User: What is the target, and where does the binder sit on it?

The target sequence: MKLSVSATLGTAALFCALHGPVLANDSTYTDLDLDKCKTVASDDMGAIMLCSGYKDYQVHFAEGDLRQSVFYGPLDKKWQEQGFESFEPFNHVGAKIEWRLDGSGKPFAAILRWFLENVGPEGEPTEASTGQALVVSRVAQREDGLGCVVGYVDALANPNANEIARKIADEEARNFAGGHQEAVWHGKRGDKASEPTHVFPDGFPQQ

The starting binder: MTLIVSTALMPDGTFQVRVTDKETGKIEYYVLTEDELREKIKEAVKESGGNVEVFAANEEMEEILNSPELRGLPIKVRIPD

Modelled complex:
Amino acid sequence: MKLSVSATLGTAALFCALHGPVLANDSTYTDLDLDKCKTVASDDMGAIMLCSGYKDYQVHFAEGDLRQSVFYGPLDKKWQEQGFESFEPFNHVGAKIEWRLDGSGKPFAAILRWFLENVGPEGEPTEASTGQALVVSRVAQREDGLGCVVGYVDALANPNANEIARKIADEEARNFAGGHQEAVWHGKRGDKASEPTHVFPDGFPQQ
Amino acid sequence: MTLIVSTALMPDGTFQVRVTDKETGKIEYYVLTEDELREKIKEAVKESGGNVEVFAANEEMEEILNSPELRGLPIKVRIPD
């Protein structure tokens, strides 16, 4: 009687089941259409708006003196009322938000393009003088209410700008202490990547 | 006529200036030194008959607007909340 049946095939299948797939971070995209936002406050020089975002994560948009600021998620009231992160030149945001999702599908960071309306040859902005920055932000979570900018990429100076922005989001956003850490430029920075500005709420370090 | 003056400080110390006629929406852009900006604001006050609004978004603009040349002119200064 010849009885030597190896169970090695069953063991291999068991090891595969034990190691289950590791879900990588992923992206989903939503439109930022300012015409569909709820105006919270407005005057002849600006507005504060609350916009739909991704699932129950909203977008907080503000505009003042030809500059724009955007925060994401269930944002703390002080940040909603007093936070403003933007750029020194006149500027505006693009219409496409990239949300970085963890393995459970929770958005932890957002990436949005800013158009920096730098001076053209005759004083008015032109297409040629306009800078483009990918701005990486932390998405506020219910437990902390902290949304803030975490980093910048010059989209004109870096052919891989979107890849750099996703790397910033994945590696830095979750633990970034807005108001206490300095958000910096990653990659190459050209002459159209104009200076960022920060207004933090009361009780945070200013500048 | 009401004129809105918006400014952005450039790295070289000059200002990008946008002047908007609030009633018509007409826009003019300038690149001005600090002295030229003071003169532009004075000119705007004269042209508008004293109806100028300026957004004092930073310390440089606050200092300019409080300078002896501009102090006391009929300028509505807007300050961030």

Reply: The target is a DUF2147 domain-containing protein from Rhizobiaceae, and this sequence may be just one domain of it. The site is mostly loops, where the target's nonpolar Met45, Leu66, Phe90 and Val119 lie among acidic residues such as Asp43, Asp44 and Asp65. The design, an 81-residue minibinder, meets them mainly through its strands. All structures and binding effects discussed here are computed, and none is measured.

User: Call the best design so far the template. What happens in the first trial, with the swap Y29F in the binder?

Reply: Predicted affinity falls sharply, so the starting design remains the template. On the binder's third strand, Tyr29 rests against the target's Gly123, Glu124 and Pro125. Phenylalanine lacks only the hydroxyl, which suggests that this polar group matters, but the variant has no reliable bound structure to show why.

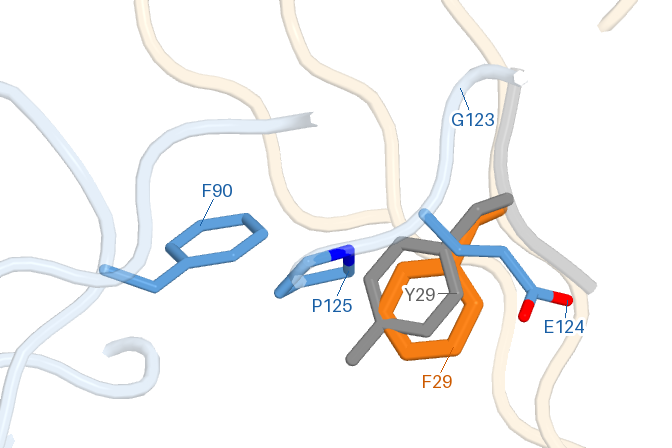
Y29F, with the old side chain gray, the new one orange and the target's Phe90, Gly123, Glu124 and Pro125 blue. Throughout, dashed lines are the polar contacts of just the one model drawn; the description keeps to bonds found in a majority of the models.

User: What about S6M, on the first strand?

Reply: There is a large fall in predicted affinity, and the swap is dropped. The binder's Ser6 hydrogen-bonds to the target's Asp65 and lies against Leu66 and Phe90. Methionine cannot donate that bond and may be too bulky, although the variant's placement is too uncertain to confirm this.

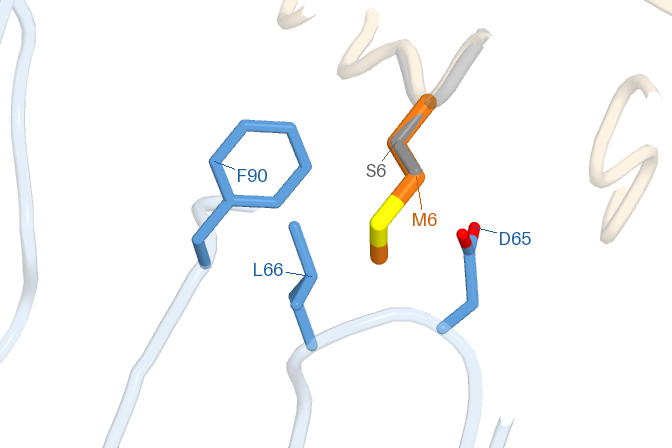
S6M laid onto the template's pose, beside the target's Asp65, Leu66 and Phe90.

User: How does E53L, on the fourth strand, fare?

Reply: Predicted affinity rises, and this becomes the template. The binder's Glu53 holds a negative charge near the target's Asp44, whereas leucine settles against both Asp44 and Met45. The gain probably combines relief from repulsion with added nonpolar contact.

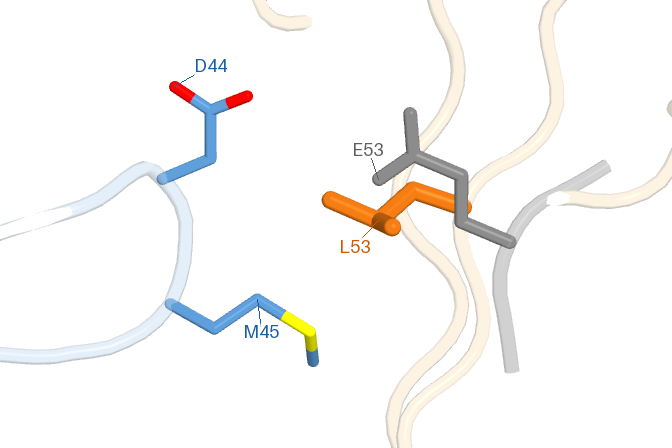
E53L beside the target's Asp44 and Met45.

User: The next trial pairs I4V on the first strand with F55R on the fourth. What is the result?

Reply: Together they make predicted affinity fall steeply, and neither is kept. At binder position 4, valine touches the target's Met45 as isoleucine does. At position 55, arginine retains phenylalanine's contacts with the target's Met45, Gly64 and Asp65, but brings a positive charge near its Arg67. Repulsion is a plausible cause, though the effects of the two swaps cannot be separated.

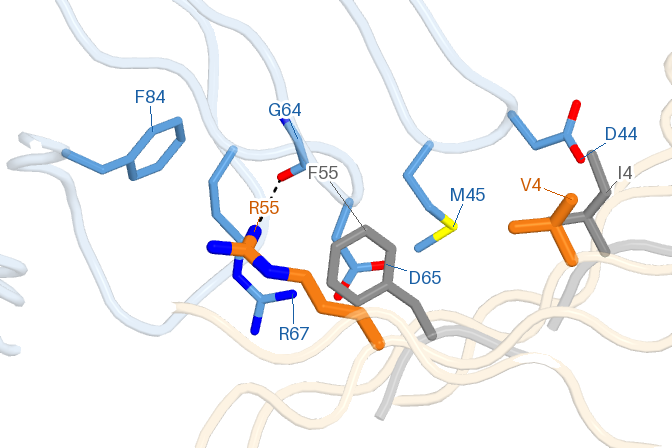
I4V and F55R with the target's Asp44, Met45, Gly64, Asp65, Arg67 and Phe84.

User: What does Y29R do?

Reply: Predicted affinity falls far below that of the template, which stays. There, the binder's Tyr29 lies against the target's Phe90 as well as Gly123, Glu124 and Pro125. With arginine the binder sits differently, keeping the Pro125 contact and forming a salt bridge to the target's Glu117. That charge pair apparently cannot replace a ring's broad face.

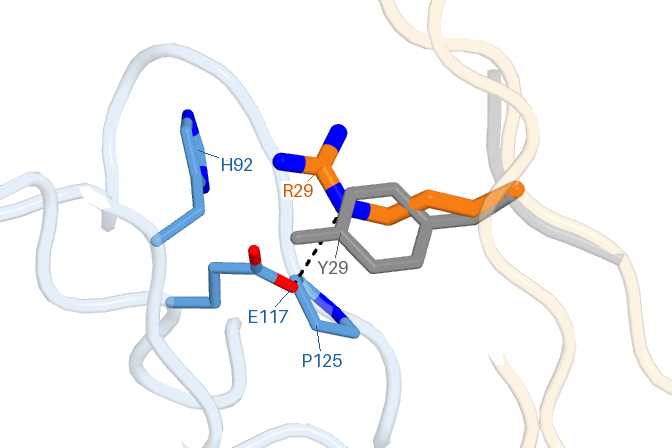
Y29R near the target's His92, Glu117 and Pro125, with the old binder laid onto the new pose.

User: And Y29W?

Reply: This swap brings a rise in predicted affinity and is carried forward. The binder's Trp29 meets the same target residues as tyrosine, although its Arg18 loses contact with the target's Phe90. Tryptophan offers a wider ring and, like tyrosine, a polar group. A preference for that combination would fit the results with both phenylalanine and arginine.

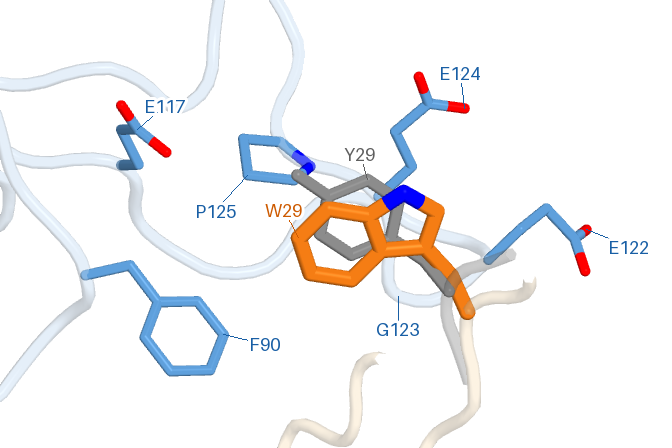
Y29W among the target's Phe90, Glu117, Glu122, Gly123, Glu124 and Pro125.

User: What comes of M10V together with D81N?

Reply: Predicted affinity rises, so both enter the template. At position 10 on the binder's first strand, valine keeps methionine's contact with the target's Val119. At the binder's tail, Asp81 grazes the target's Glu81 and Val199, while asparagine grazes only Val199. Shedding a negative charge near an acidic residue may help, but this trial alone cannot credit either swap.

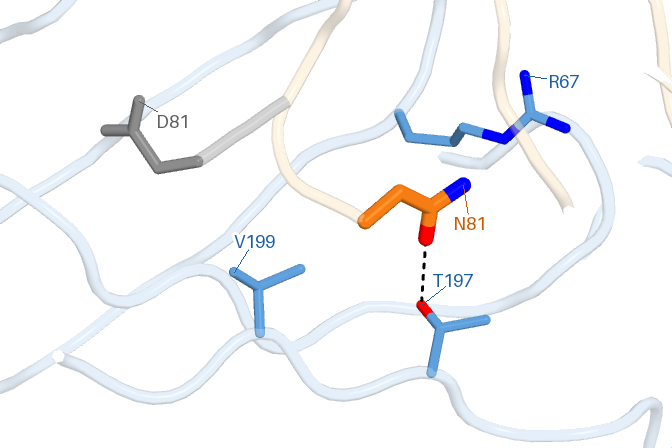
D81N near the target's Arg67, Thr197 and Val199, with the old binder laid onto the new pose.

User: How does V10E compare?

Reply: Predicted affinity falls a long way, and the binder keeps Val10. Glutamate still reaches the target's Val119, so the likely cost is holding a charge against a nonpolar side chain, partly away from water.

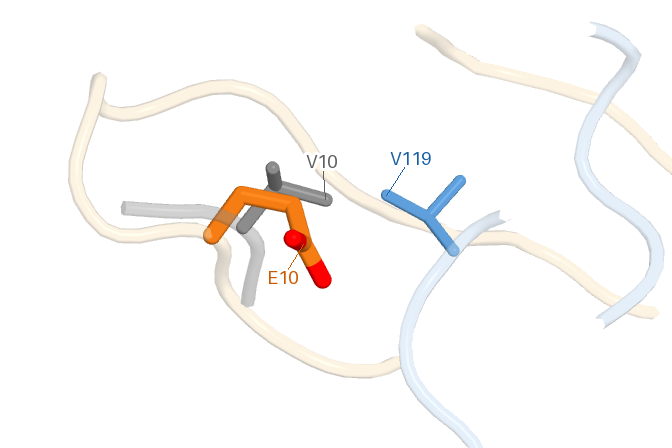
V10E beside the target's Val119.

User: What about A57S, in a binder loop?

Reply: Predicted affinity is essentially unchanged, and the template keeps Ala57. Alanine only brushes the target's Asp65 and Arg67, while serine hydrogen-bonds to Asp65. The new bond may do no more than repay those that both partners give up with water.

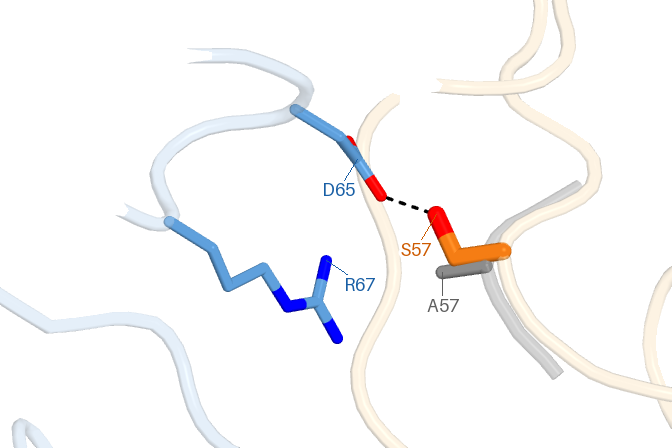
A57S beside the target's Asp65 and Arg67.

User: What follows from Q16E, on the second strand?

Reply: A steep fall in predicted affinity leaves the template as it is. The binder's Gln16 lies against the target's Phe90 and Val119 and hydrogen-bonds to the backbone of Gly123. The variant cannot be placed with confidence. Glutamate has nearly the same shape, so its charge, or the loss of the amide's hydrogen-bond donor, is probably responsible.

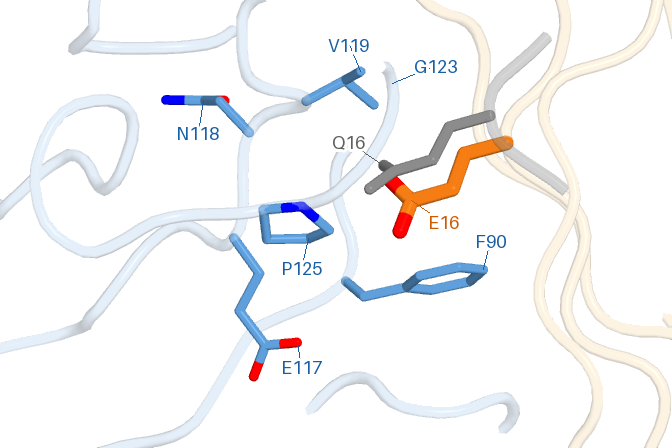
Q16E among the target's Phe90, Glu117, Asn118, Val119, Gly123 and Pro125.

User: And V52L, on the fourth strand?

Reply: Predicted affinity rises, giving a new template. Neither valine nor leucine here makes lasting contact with the target. Elsewhere, the binder's Arg18 regains the target's Phe90, and the binder's Pro80 comes to rest on the target's Met45 and Asp65. The effect seems indirect, perhaps through altered packing within the binder.

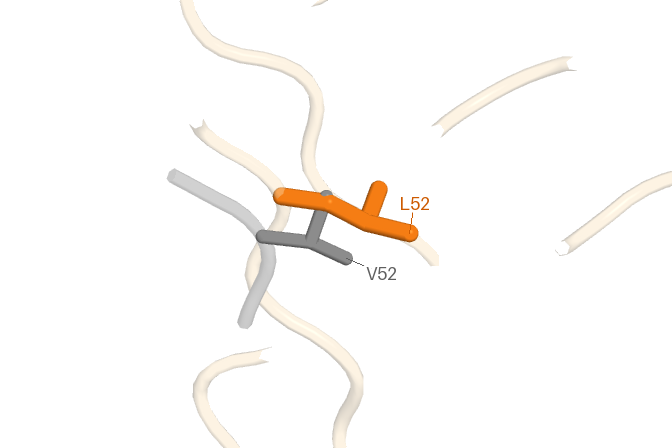
V52L, with no target residue near enough to be drawn.

User: How does Q16Y turn out?

Reply: Predicted affinity falls heavily, so the binder keeps Gln16. In this template, glutamine hydrogen-bonds to the target's backbone at Glu117 and Gly123 while touching Phe90 and Val119. A rigid tyrosine ring probably cannot reproduce that fit, though there is no dependable pose to inspect.

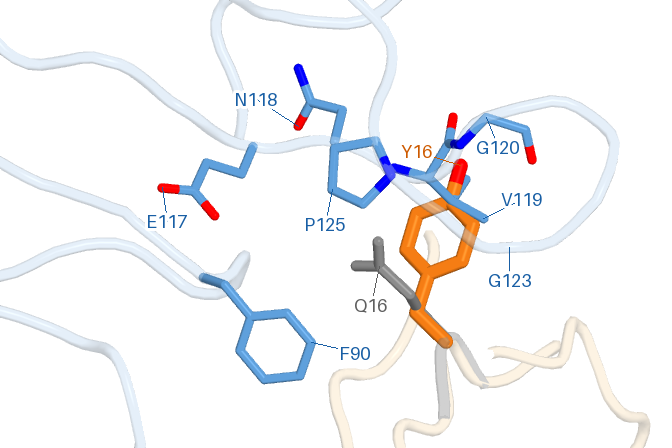
Q16Y laid onto the template's pose, with target residues including Phe90, Glu117, Val119 and Gly123.

User: What is the effect of F55I?

Reply: Predicted affinity falls, and the binder's Phe55 stays. Both side chains touch the target's Met45 and Asp65, but the variant loses a hydrogen bond between the binder's Asn58 and the target's Glu88. A flat ring may seat this region better than a smaller, branched side chain.

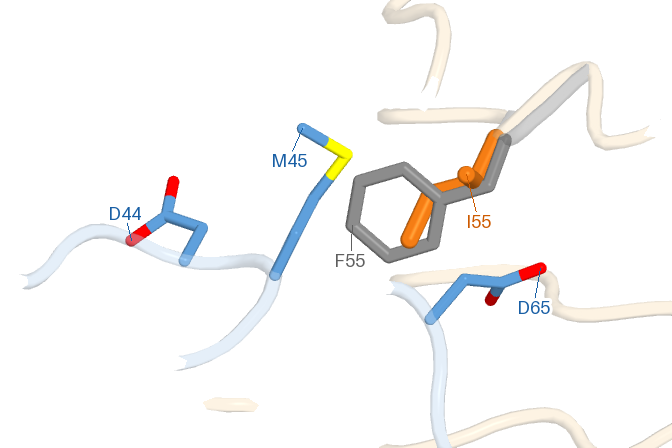
F55I beside the target's Asp44, Met45 and Asp65.

User: What happens with N81D, which restores the starting residue?

Reply: The fall in predicted affinity is large, and the swap is not kept. The template's Asn81 leans on the target's Phe84, whereas aspartate only skims its Val199. The binder's Pro80 also loses the target's Asp65, although the binder's Ser6 gains contact with the target's Leu66. This trial isolates position 81 and suggests that D81N contributes to the earlier paired gain, perhaps because a neutral side chain better suits this acidic target.

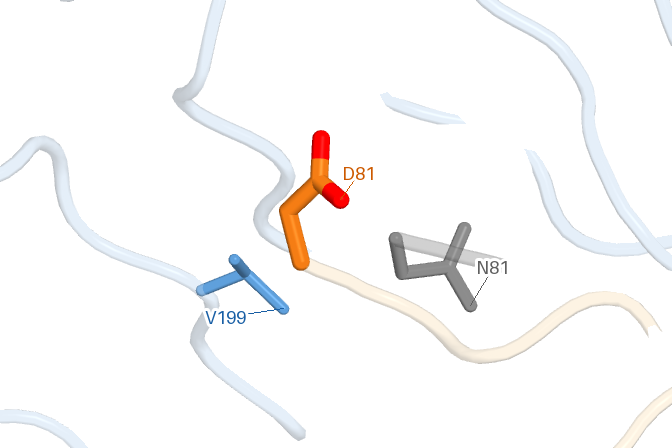
N81D near the target's Val199, with the old binder laid onto the new pose.

User: And V10L?

Reply: With leucine, predicted affinity falls, so the template is unchanged. Leucine touches the target's Val119 as valine does, but the binder's Arg18, Asn58 and Pro80 lose their respective contacts with the target's Phe90, Glu88 and Met45. The longer side chain may nudge the binder out of position.

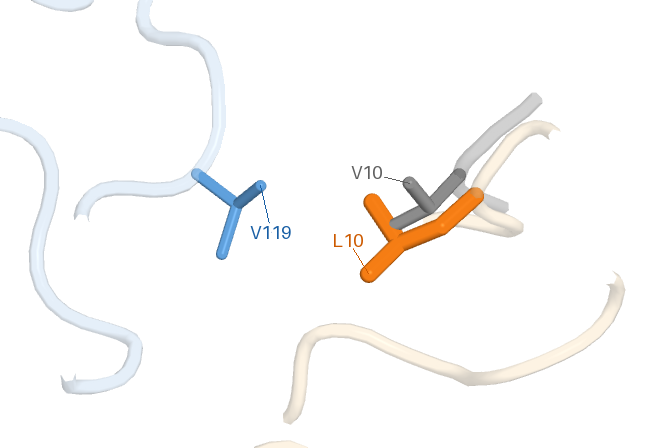
V10L beside the target's Val119.

User: Which design is best overall?

Reply: It carries M10V, Y29W, V52L, E53L and D81N. Its predicted affinity is far above that of the starting design, and its interface is modelled with confidence.

Its sequence: MTLIVSTALVPDGTFQVRVTDKETGKIEWYVLTEDELREKIKEAVKESGGNLLVFAANEEMEEILNSPELRGLPIKVRIPN

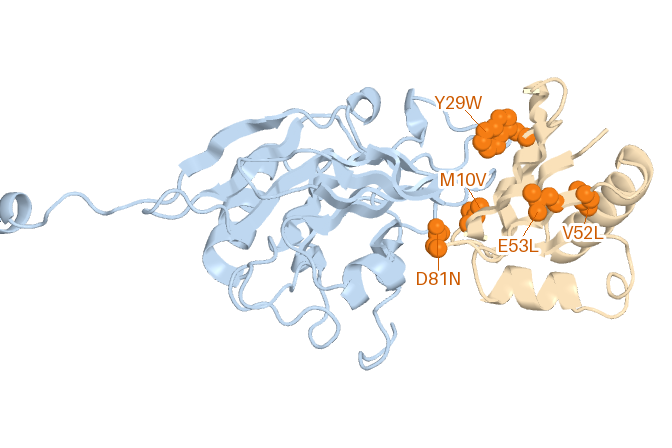
The whole final complex, with the target pale blue, the binder pale orange and the side chains that differ from the start as orange spheres.

User: What does this target want from a binder?

Reply: The predictions favor a close fit around the target's Phe90 and its loop from Glu117 to Pro125. On the binder, that means a compact nonpolar valine at position 10, a neutral glutamine at 16 that bonds to the target's backbone, and a broad aromatic ring with a polar group at 29, preferably tryptophan. The binder's Ala8, Arg18 and Val31 add packing. Its small, polar Ser6 bonds to the target's Asp65, while its Thr7 and Leu9 make backbone hydrogen bonds with the target's Arg67 and Glu88.

Around the target's Met45, the predictions favor leucine at binder position 53 and phenylalanine at 55, with the binder's Arg78 pairing with the target's Asp43. They also favor leucine at binder position 52, apparently as indirect support, and neutral asparagine at 81.

They argue against acidic side chains at binder positions 10, 16, 53 and 81, extra bulk at 6, 10 and 16, phenylalanine or arginine at 29, and isoleucine or possibly arginine at 55.